# Fitting a nanobody to a DUF596 domain, mutation by mutation

This site on a DUF596 domain-containing protein from Pseudomonadota posed a problem of mixed chemistry. Its helices presented aromatic rings beside polar and acidic side chains, while its loops offered exposed backbone, small residues and charges of both signs. A binder had to cover nonpolar surface while compensating any polar groups that it took out of water.

The target sequence: MLTQEQIDFIYEDLIHAFDFLWFNIGHAYGMYAAQTDKDSFAERKNDFLFLLGKLLDEGKLKLAKKGKFLSGTTTELVEMFRKSFPDSDEAVDLGGAGIWFFTDECPAGAVWVFKEEGENEQGEKNEDCYLWT

The starting nanobody: AVQLQASGGGFVQPGGSLRLSCAASGFTVSDWVNGWFRQAPGKEREFVSAIAASSDSTYYADSVKGRFTISRDNSKNTVYLQMNSLRAEDTATYYCAAKRTLYYYPEYMKWYWGQGTQVTVSS

Predicted starting complex, target first:
């Protein structure tokens, strides 16, 4: 289970595909990226799902597949990931350091949400910007 | 500085073949994971293939399995994608990419991207 300090460290560099979030969680467990450790896998998977839900609730993250945003509650979206998530480091990595996150078996990719500051010329708030991964 | 340059794109009829090359500098291709991604207009970038560091294990998206082959020539520091039995759906800009493995600091595990090469499959 991640500490608040570990979560804060992970939040310093979020704007990547989900393989990077997975590696950051592994780093919090003292792992090299793409290293295997079956004793911590279930806990690291739970941490990933927790952060997924946290980021969705905070509005920092949206999920998308094939260019379309997914709809649903945070709970529904997290459960979709939990059902699809592999059972081992080997199955997540596929020999290529988190390749599963790019496969069709992964239910969604990350879209990072940035709140635009300021207002347009009419005094209206600017719209959010998205970074598609 | 890490640099990746994809080349070998072109126009080809359905059922044809094409070989893409990715020349790398600033790193040794056998020490990194190397991959191919593609993006069609109006679509998100999608994974095509990867070759693992050191072990040379290969992985493919389901849509290309049996038709595409990734390979690596360490003497030329170059990664290849052999594309056979091409379909209209394979039309995209193809990007080669690489990432480090077995680094302690995750910021070194990001994907480094080359410039793309266009593949167009039409009759």
């Amino acid at each position: 289970m991640l500490t608040q300090e570990q979560i804060d460290f992970i939040y310093e560099d979020l704007i990547h595909a989900f393989d990077f979030l997975w590696f950051n969680i592994g780093h919090a467990y003292g792992m090299y990226a793409a290293q295997t450790d079956k004793d911590s896998f279930a806990e690291r998977k739970n941490d990933f799902l927790f952060l997924l839900g946290k980021l969705l609730d905070e509005g920092k993250l949206k999920l998308a597949k094939k260019g379309k945003f997914l709809s649903g509650t945070t709970t529904e979206l997290v459960e979709m990931f939990r059902k699809s998530f592999p059972d081992s480091d080997e199955a997540v990595d596929l020999g290529g350091a988190g390749i599963w996150f790019f496969t069709d078996e992964c239910p969604a990719g990350a879209v990072w949400v940035f709140k635009e500051e300021g207002e347009n010329e009419q005094g209206e708030k600017n719209e959010d910007c998205y970074l598609w991964t | 500085a890490v640099q990746l340059q994809a080349s070998g794109g072109g126009f080809v009829q359905p059922g044809g073949s094409l070989r893409l090359s990715c020349a790398a500098s600033g790193f040794t291709v056998s020490d990194w994971v190397n991959g191919w991604f593609r993006q069609a207009p109006g679509k998100e970038r999608e994974f095509v293939s990867a070759i693992a560091a050191s072990s040379d294990s290969t992985y493919y998206a389901d849509s290309v399995k049996g038709r595409f082959t990734i390979s690596r020539d360490n003497s030329k520091n170059t990664v290849y994608l052999q594309m056979n039995s091409l379909r209209a759906e394979d039309t995209a800009t193809y990007y080669c990419a690489a990432k480090r493995t077995l680094y302690y600091y995750p910021e070194y595990m990001k994907w480094y991207w080359g410039q793309g090469t266009q593949v167009t499959v039409s009759s």

All structures and binding effects described here were predicted by computation, and none was measured. Numbering is sequential along each chain and follows no antibody scheme.

In the starting model, the binder's CDR3 loop lay against the target helix bearing F20, F23, N24 and H27, and against the following loop at Y32 and A33. Binder framework residues F37 and F47, with W111 of CDR3, covered the patch formed by target I99 and F102. CDR1 and CDR2 met the target loop from L94 to G96. Each variant was compared with the reference, meaning the best design up to that point, initially the starting nanobody.

## P106→T

The CDR3 mutation P106→T was predicted to be tolerated, with no clear gain or loss. Proline had rested against target F20, N24 and H27, whereas threonine kept only the H27 contact. The lost packing apparently cost little, suggesting that neither small side chain drew much from this helix. The reference kept its proline.

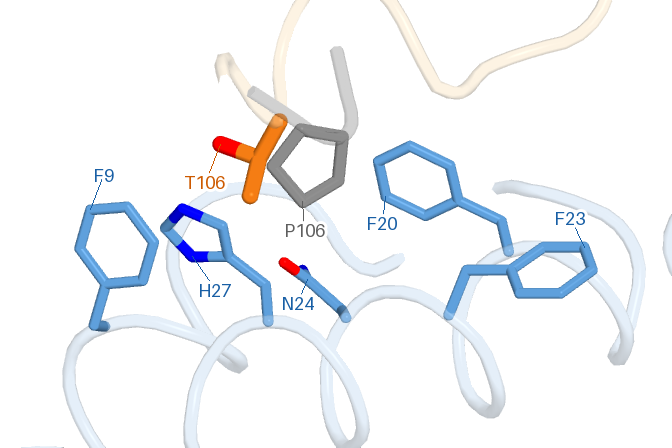
P106→T beside target F20, N24 and H27, with the old side chain in gray, the new one in orange and target residues in blue. Throughout, dashed lines are the polar contacts of just the one model drawn; some don't hold up in repeat predictions, and the text doesn't count them.

## L102→Y, Y104→W and W111→V

Together, the CDR3 mutations L102→Y, Y104→W and W111→V were predicted to be severely damaging. In the reference, the backbones of L102 and Y104 had hydrogen-bonded to target A33 and H27, respectively, and Y104 had lain against target H27 and Y32. W111 had covered target I99 and F102 while hydrogen-bonding to D19.

The variant could not be placed reliably on the target and was dropped. Valine lacks tryptophan's broad ring and its hydrogen-bond donor, a plausible cost, but the enlarged residues at 102 and 104 may also have contributed.

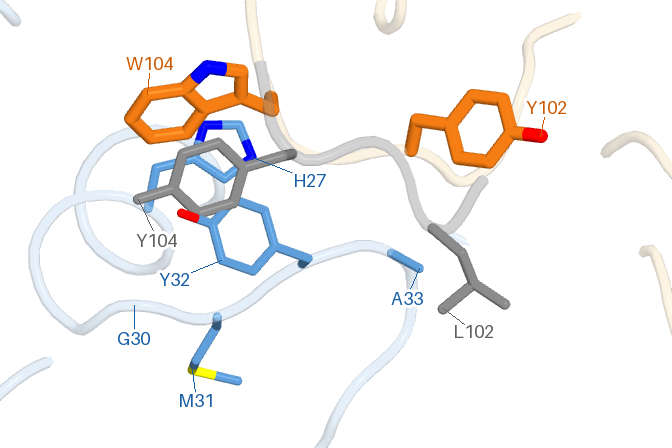
L102→Y and Y104→W near target H27, Y32 and A33.

## Y59→H, Y104→T and W111→M

A variant combining Y59→H in CDR2 with Y104→T and W111→M in CDR3 was predicted to be damaging. Y59 had touched target L94 and hydrogen-bonded to its backbone, which the shorter histidine might not reach. The other mutations removed the rings that had faced target Y32 and F102. With no dependable model of the complex, these possible losses could not be separated, and the reference stood.

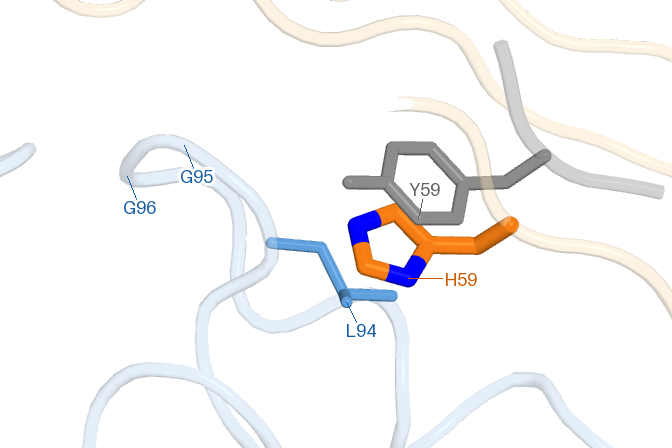
Y59→H next to target L94, G95 and G96.

## A52→T

In CDR2, A52→T was predicted to be tolerated and essentially neutral. Threonine sat against target G95 as alanine had, so there appeared to be room for a slightly larger side chain. Elsewhere, binder L102 lost its backbone hydrogen bond to target A33, and P106 lost contact with target N24. The mutation was not kept.

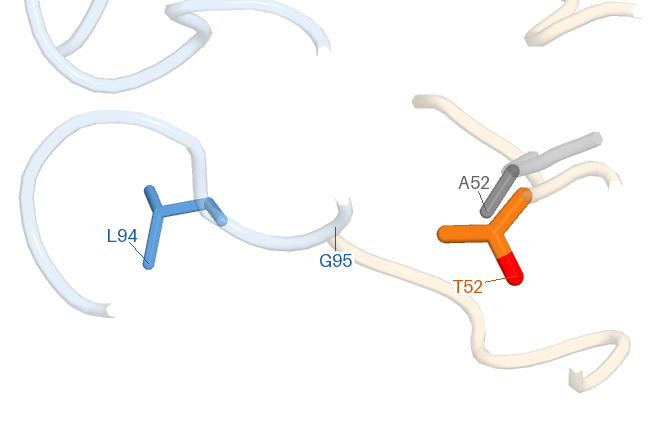
A52→T beside target L94 and G95.

## Y103→R and P106→G

Pairing Y103→R with P106→G in CDR3 was predicted to be damaging. Y103 had shared a backbone hydrogen bond with target A33, and P106 had leaned on the helix around target N24. The variant gave no trustworthy binding geometry. Glycine removes packing surface and loosens a backbone that proline restrains, which may have mattered, although the arginine could equally have been responsible. Neither mutation was carried forward.

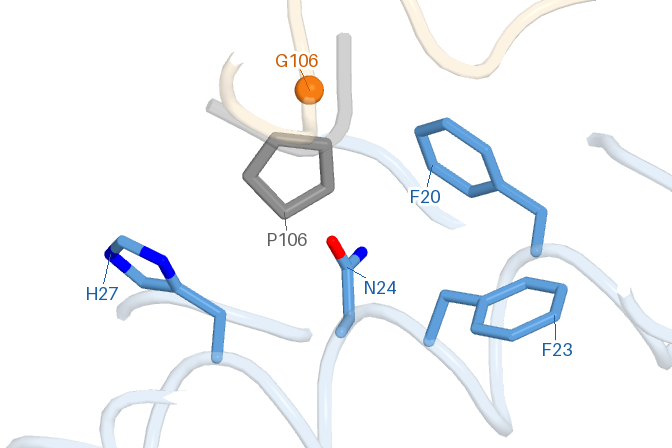
P106→G with target F20, F23, N24 and H27.

## P106→R and M109→Q

The CDR3 pair P106→R and M109→Q was predicted to be advantageous. Arginine reached beyond proline's footprint to lie against target F9, hydrogen-bond to the F9 backbone and to N24, and form a salt bridge with E12. Its long aliphatic stem and charged tip seemed suited to this mixed surface.

Glutamine kept methionine's contact with target A33 but not with F23, and binder L102 and Y103 lost their backbone hydrogen bonds to A33. The contacts pointed toward arginine as the source of the gain, but neither mutation was tested alone. This variant became the reference.

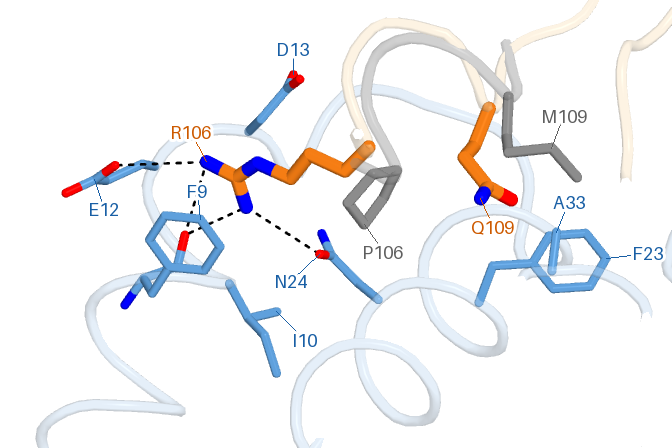
P106→R and M109→Q among target F9, E12, F23, N24 and A33.

## Y104→M

Y104→M in CDR3 was predicted to be tolerated, leaving the design about level with the reference. Tyrosine had contacted target H27 and Y32, while methionine retained only Y32, and binder Q109 lost contact with target A33. An aromatic ring therefore seemed dispensable here, at least when another sizeable nonpolar side chain replaced it. The reference retained Y104.

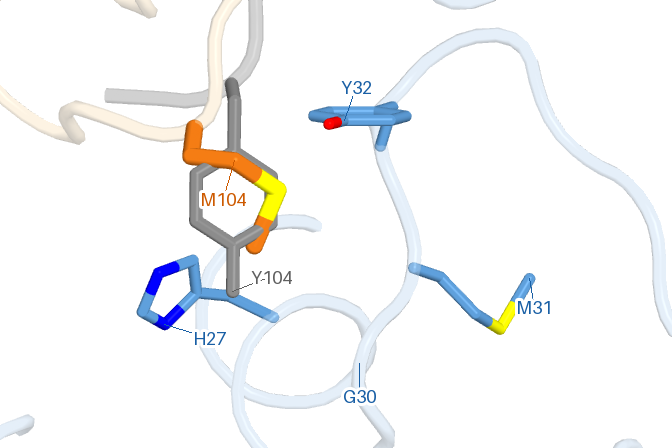
Y104→M near target H27, M31 and Y32.

## A50→K

The prediction for A50→K in CDR2 was strongly damaging. Alanine had only grazed target I99, and with lysine no reliable complex emerged. A long, charged side chain probably had neither room nor a suitable partner beside this hydrophobic residue. A position with little contact can still need to stay small, and alanine was kept.

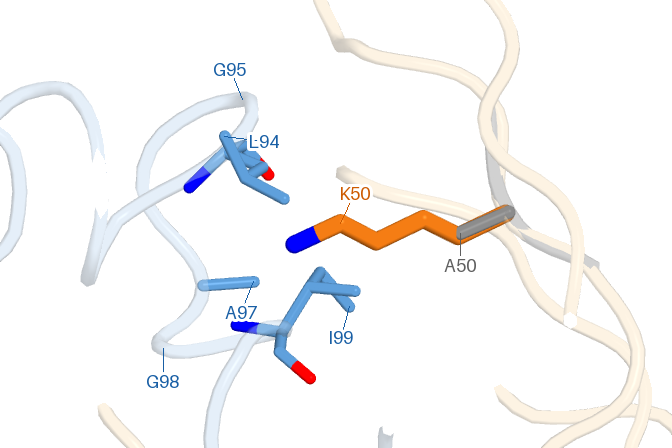
A50→K, with the variant laid onto the earlier design's pose, near target L94, A97 and I99.

## Y103→V

On its own, Y103→V in CDR3 was predicted to be advantageous. Tyrosine had made only marginal contact with target A33 in the reference, whereas valine formed a backbone-to-backbone hydrogen bond with it. Neighboring L102 regained its own backbone bond to A33, and binder V33 picked up contact with target I99.

Because the new hydrogen bonds involved main-chain atoms, the effect was probably indirect. Valine is β-branched and favors an extended backbone, which may have aligned this stretch with the target loop. V103 entered the reference.

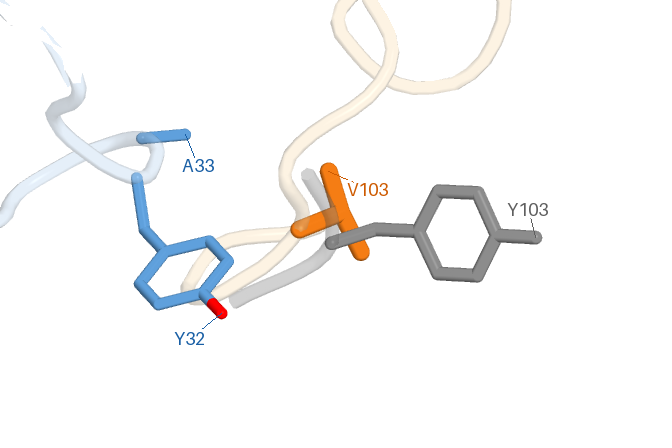
Y103→V alongside target Y32 and A33.

## K99→F and Q109→M

Combining K99→F with Q109→M, both in CDR3, was predicted to be advantageous. Lysine had formed a salt bridge with target D19 and a hydrogen bond to the backbone of A97. Phenylalanine gave these up and nestled among target F23, A33 and A97. At 109, glutamine had by now been touching target F23 and A33, and the restored methionine met H27, Y32 and A33. Among other shifts, framework E44 gained a salt bridge with target K65 and lost a hydrogen bond to G67.

Burying nonpolar surface may have been worth more than polar bonds that had to compete with water, though the credit could not be divided between the mutations. Both were carried forward.

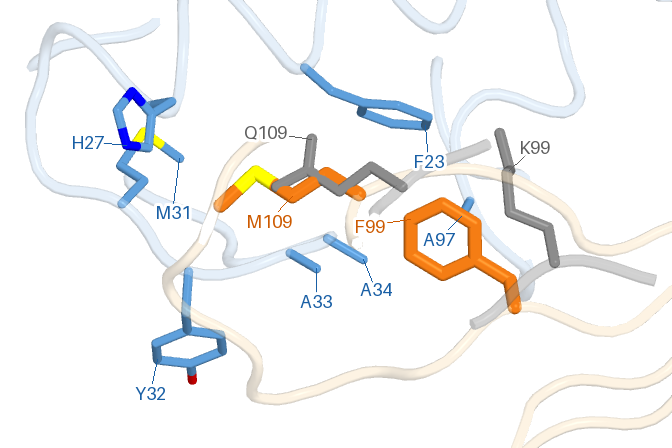
K99→F and Q109→M among target F23, H27, Y32, A33 and A97.

## F99→L

At the same CDR3 position, F99→L was predicted to be severely damaging. Leucine still touched target F23 and A97 but no longer reached A33, and binder V103 lost its backbone bond to that residue. Gains elsewhere, including a hydrogen bond from W111 to target D19, did not compensate. Hydrophobicity alone seemed insufficient, and the larger, flat ring probably filled this space better. F99 stayed in the reference.

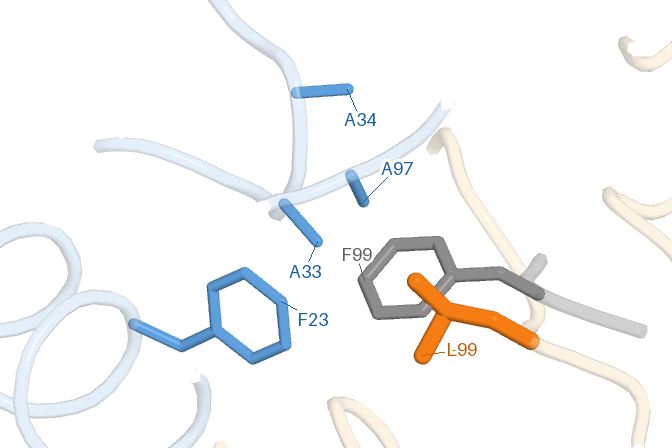
F99→L with target F23, A33, A34 and A97.

## Y59→Q, R106→W and W111→F

Y59→Q in CDR2, joined by R106→W and W111→F in CDR3, was predicted to be highly damaging. Y59 had lain against target L94 and G95. R106 had stretched across target F9, F20, N24 and H27, and W111 had contacted target A97 and I99 while hydrogen-bonding to the A97 backbone.

The variant's placement was too uncertain to read new contacts. Phenylalanine cannot donate tryptophan's hydrogen bond, glutamine offers less packing surface than tyrosine, and a rigid indole at 106 may have fitted poorly. Any of these could have contributed, and the reference was unchanged.

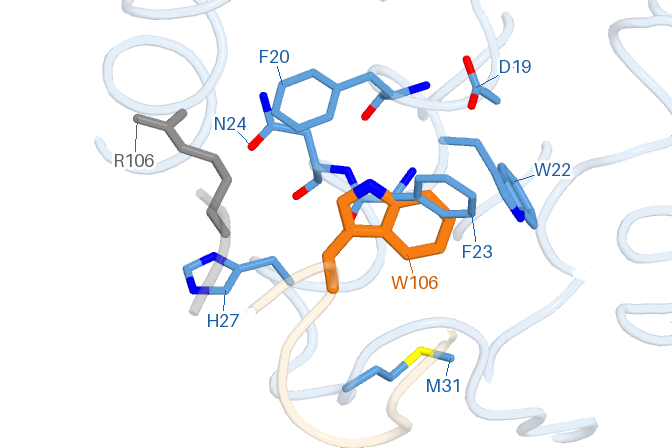
R106→W, with the variant laid onto the earlier design's pose, near target F20, F23, N24 and H27.

## S54→G, R100→N and R106→L

The combination of S54→G in CDR2 with R100→N and R106→L in CDR3 was predicted to be advantageous. Leucine lost arginine's hydrogen bonds but kept its packing against target F9, F20, N24 and H27, perhaps covering this largely aromatic surface without the cost of partly burying a charge.

Position 54 made no persistent target contact before or after. R100 had only brushed target A33, and asparagine found no lasting partner, although adjacent T101 gained contact with target A34. Either mutation could have acted through loop shape, so the gain could not be assigned to leucine alone. All three passed into the reference.

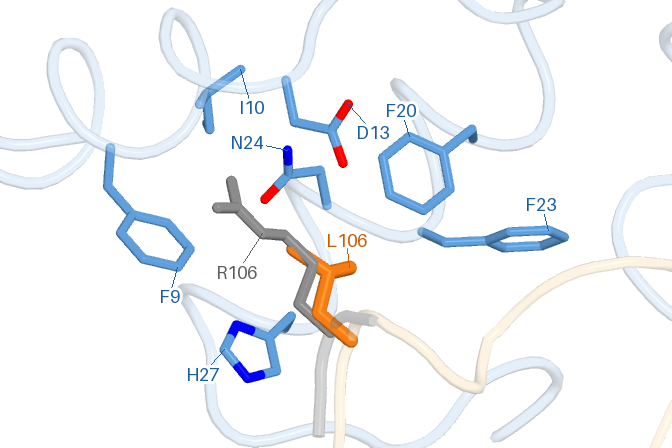
R106→L against target F9, F20, N24 and H27.

## V33→N and W111→L

With V33→N in CDR1 and W111→L in CDR3, the predicted effect was severely damaging. Binder V33 had rested on target G96, and W111 had touched target I99 and hydrogen-bonded to the A97 backbone. No credible bound arrangement was obtained. Asparagine may have put an unsatisfied amide at a nonpolar contact, while leucine lacked tryptophan's reach and donor. The variant was set aside.

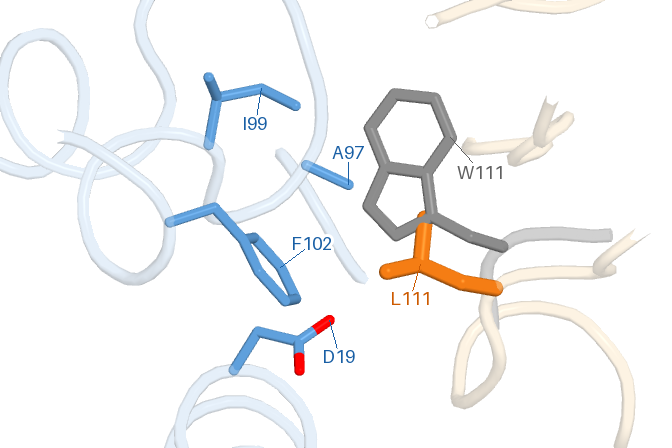
W111→L near target D19, A97, I99 and F102.

## L106→P

L106→P, which restored the starting residue at this CDR3 position, was predicted to be strongly damaging. Proline touched target F9 and H27 but lost leucine's contacts with F20 and N24, and a new contact between binder Y104 and target H27 did not make up the difference. This single mutation showed that leucine was preferred to proline in this background, probably because it covered more of the helix, though proline's backbone restraint may also have mattered. L106 was retained.

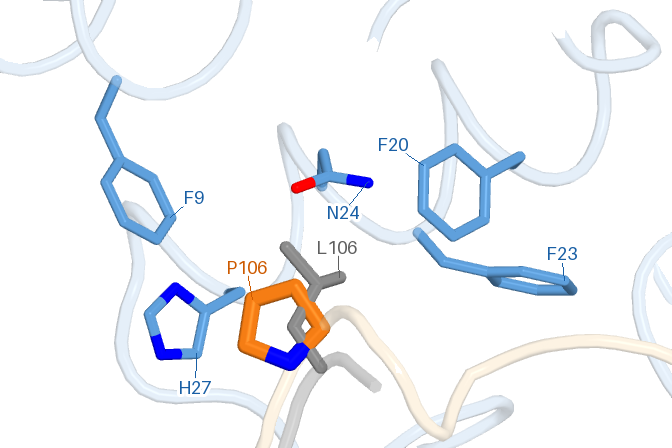
L106→P beside target F9, F20, N24 and H27.

## The resulting design

The best design overall was the reference established by S54→G, R100→N and R106→L, and it was predicted to bind far better than the start. Its net mutations were S54→G, K99→F, R100→N, Y103→V and P106→L, with position 109 back at methionine. Its interface was modelled with confidence.

Its sequence: AVQLQASGGGFVQPGGSLRLSCAASGFTVSDWVNGWFRQAPGKEREFVSAIAAGSDSTYYADSVKGRFTISRDNSKNTVYLQMNSLRAEDTATYYCAAFNTLVYYLEYMKWYWGQGTQVTVSS

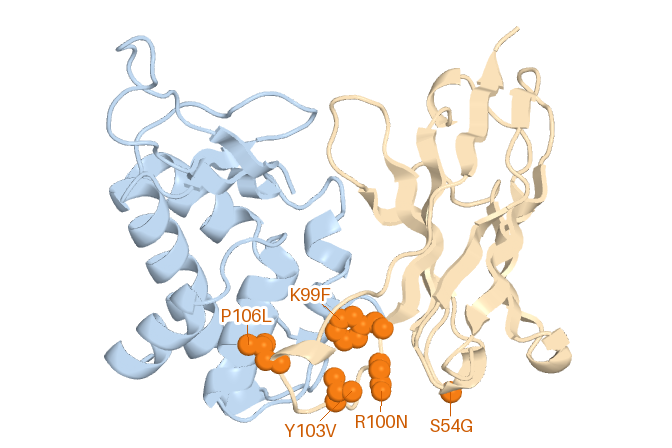
The whole final complex, with the target in pale blue, the binder in pale orange and side chains that differ from the start as orange spheres.

## What this target wants from a binder

The predictions favored a nonpolar CDR3 face. At binder position 99, phenylalanine bridged target F23, A33 and A97, and leucine was a poor substitute. At 106, they favored a flexible side chain long enough to span target F9, F20, N24 and H27, with leucine in the best design. M109 covered target F23, H27, Y32 and A33, though its own contribution was never isolated. Valine was preferred to tyrosine at 103, possibly for backbone shape, while 104 accepted tyrosine or methionine against target Y32.

Around this core, binder F37 and F47 covered target F102, V33 and Y59 met the target loop from L94 to G96, and E44 paired with target K65. W111 supplied both a broad ring against target I99 and a hydrogen bond to the A97 backbone. Every variant that replaced it was predicted to be damaging, although each also carried other mutations.

The predictions therefore argued for keeping that tryptophan, and against a long, charged residue at 50, a smaller aliphatic residue in place of F99, or a return to proline at 106.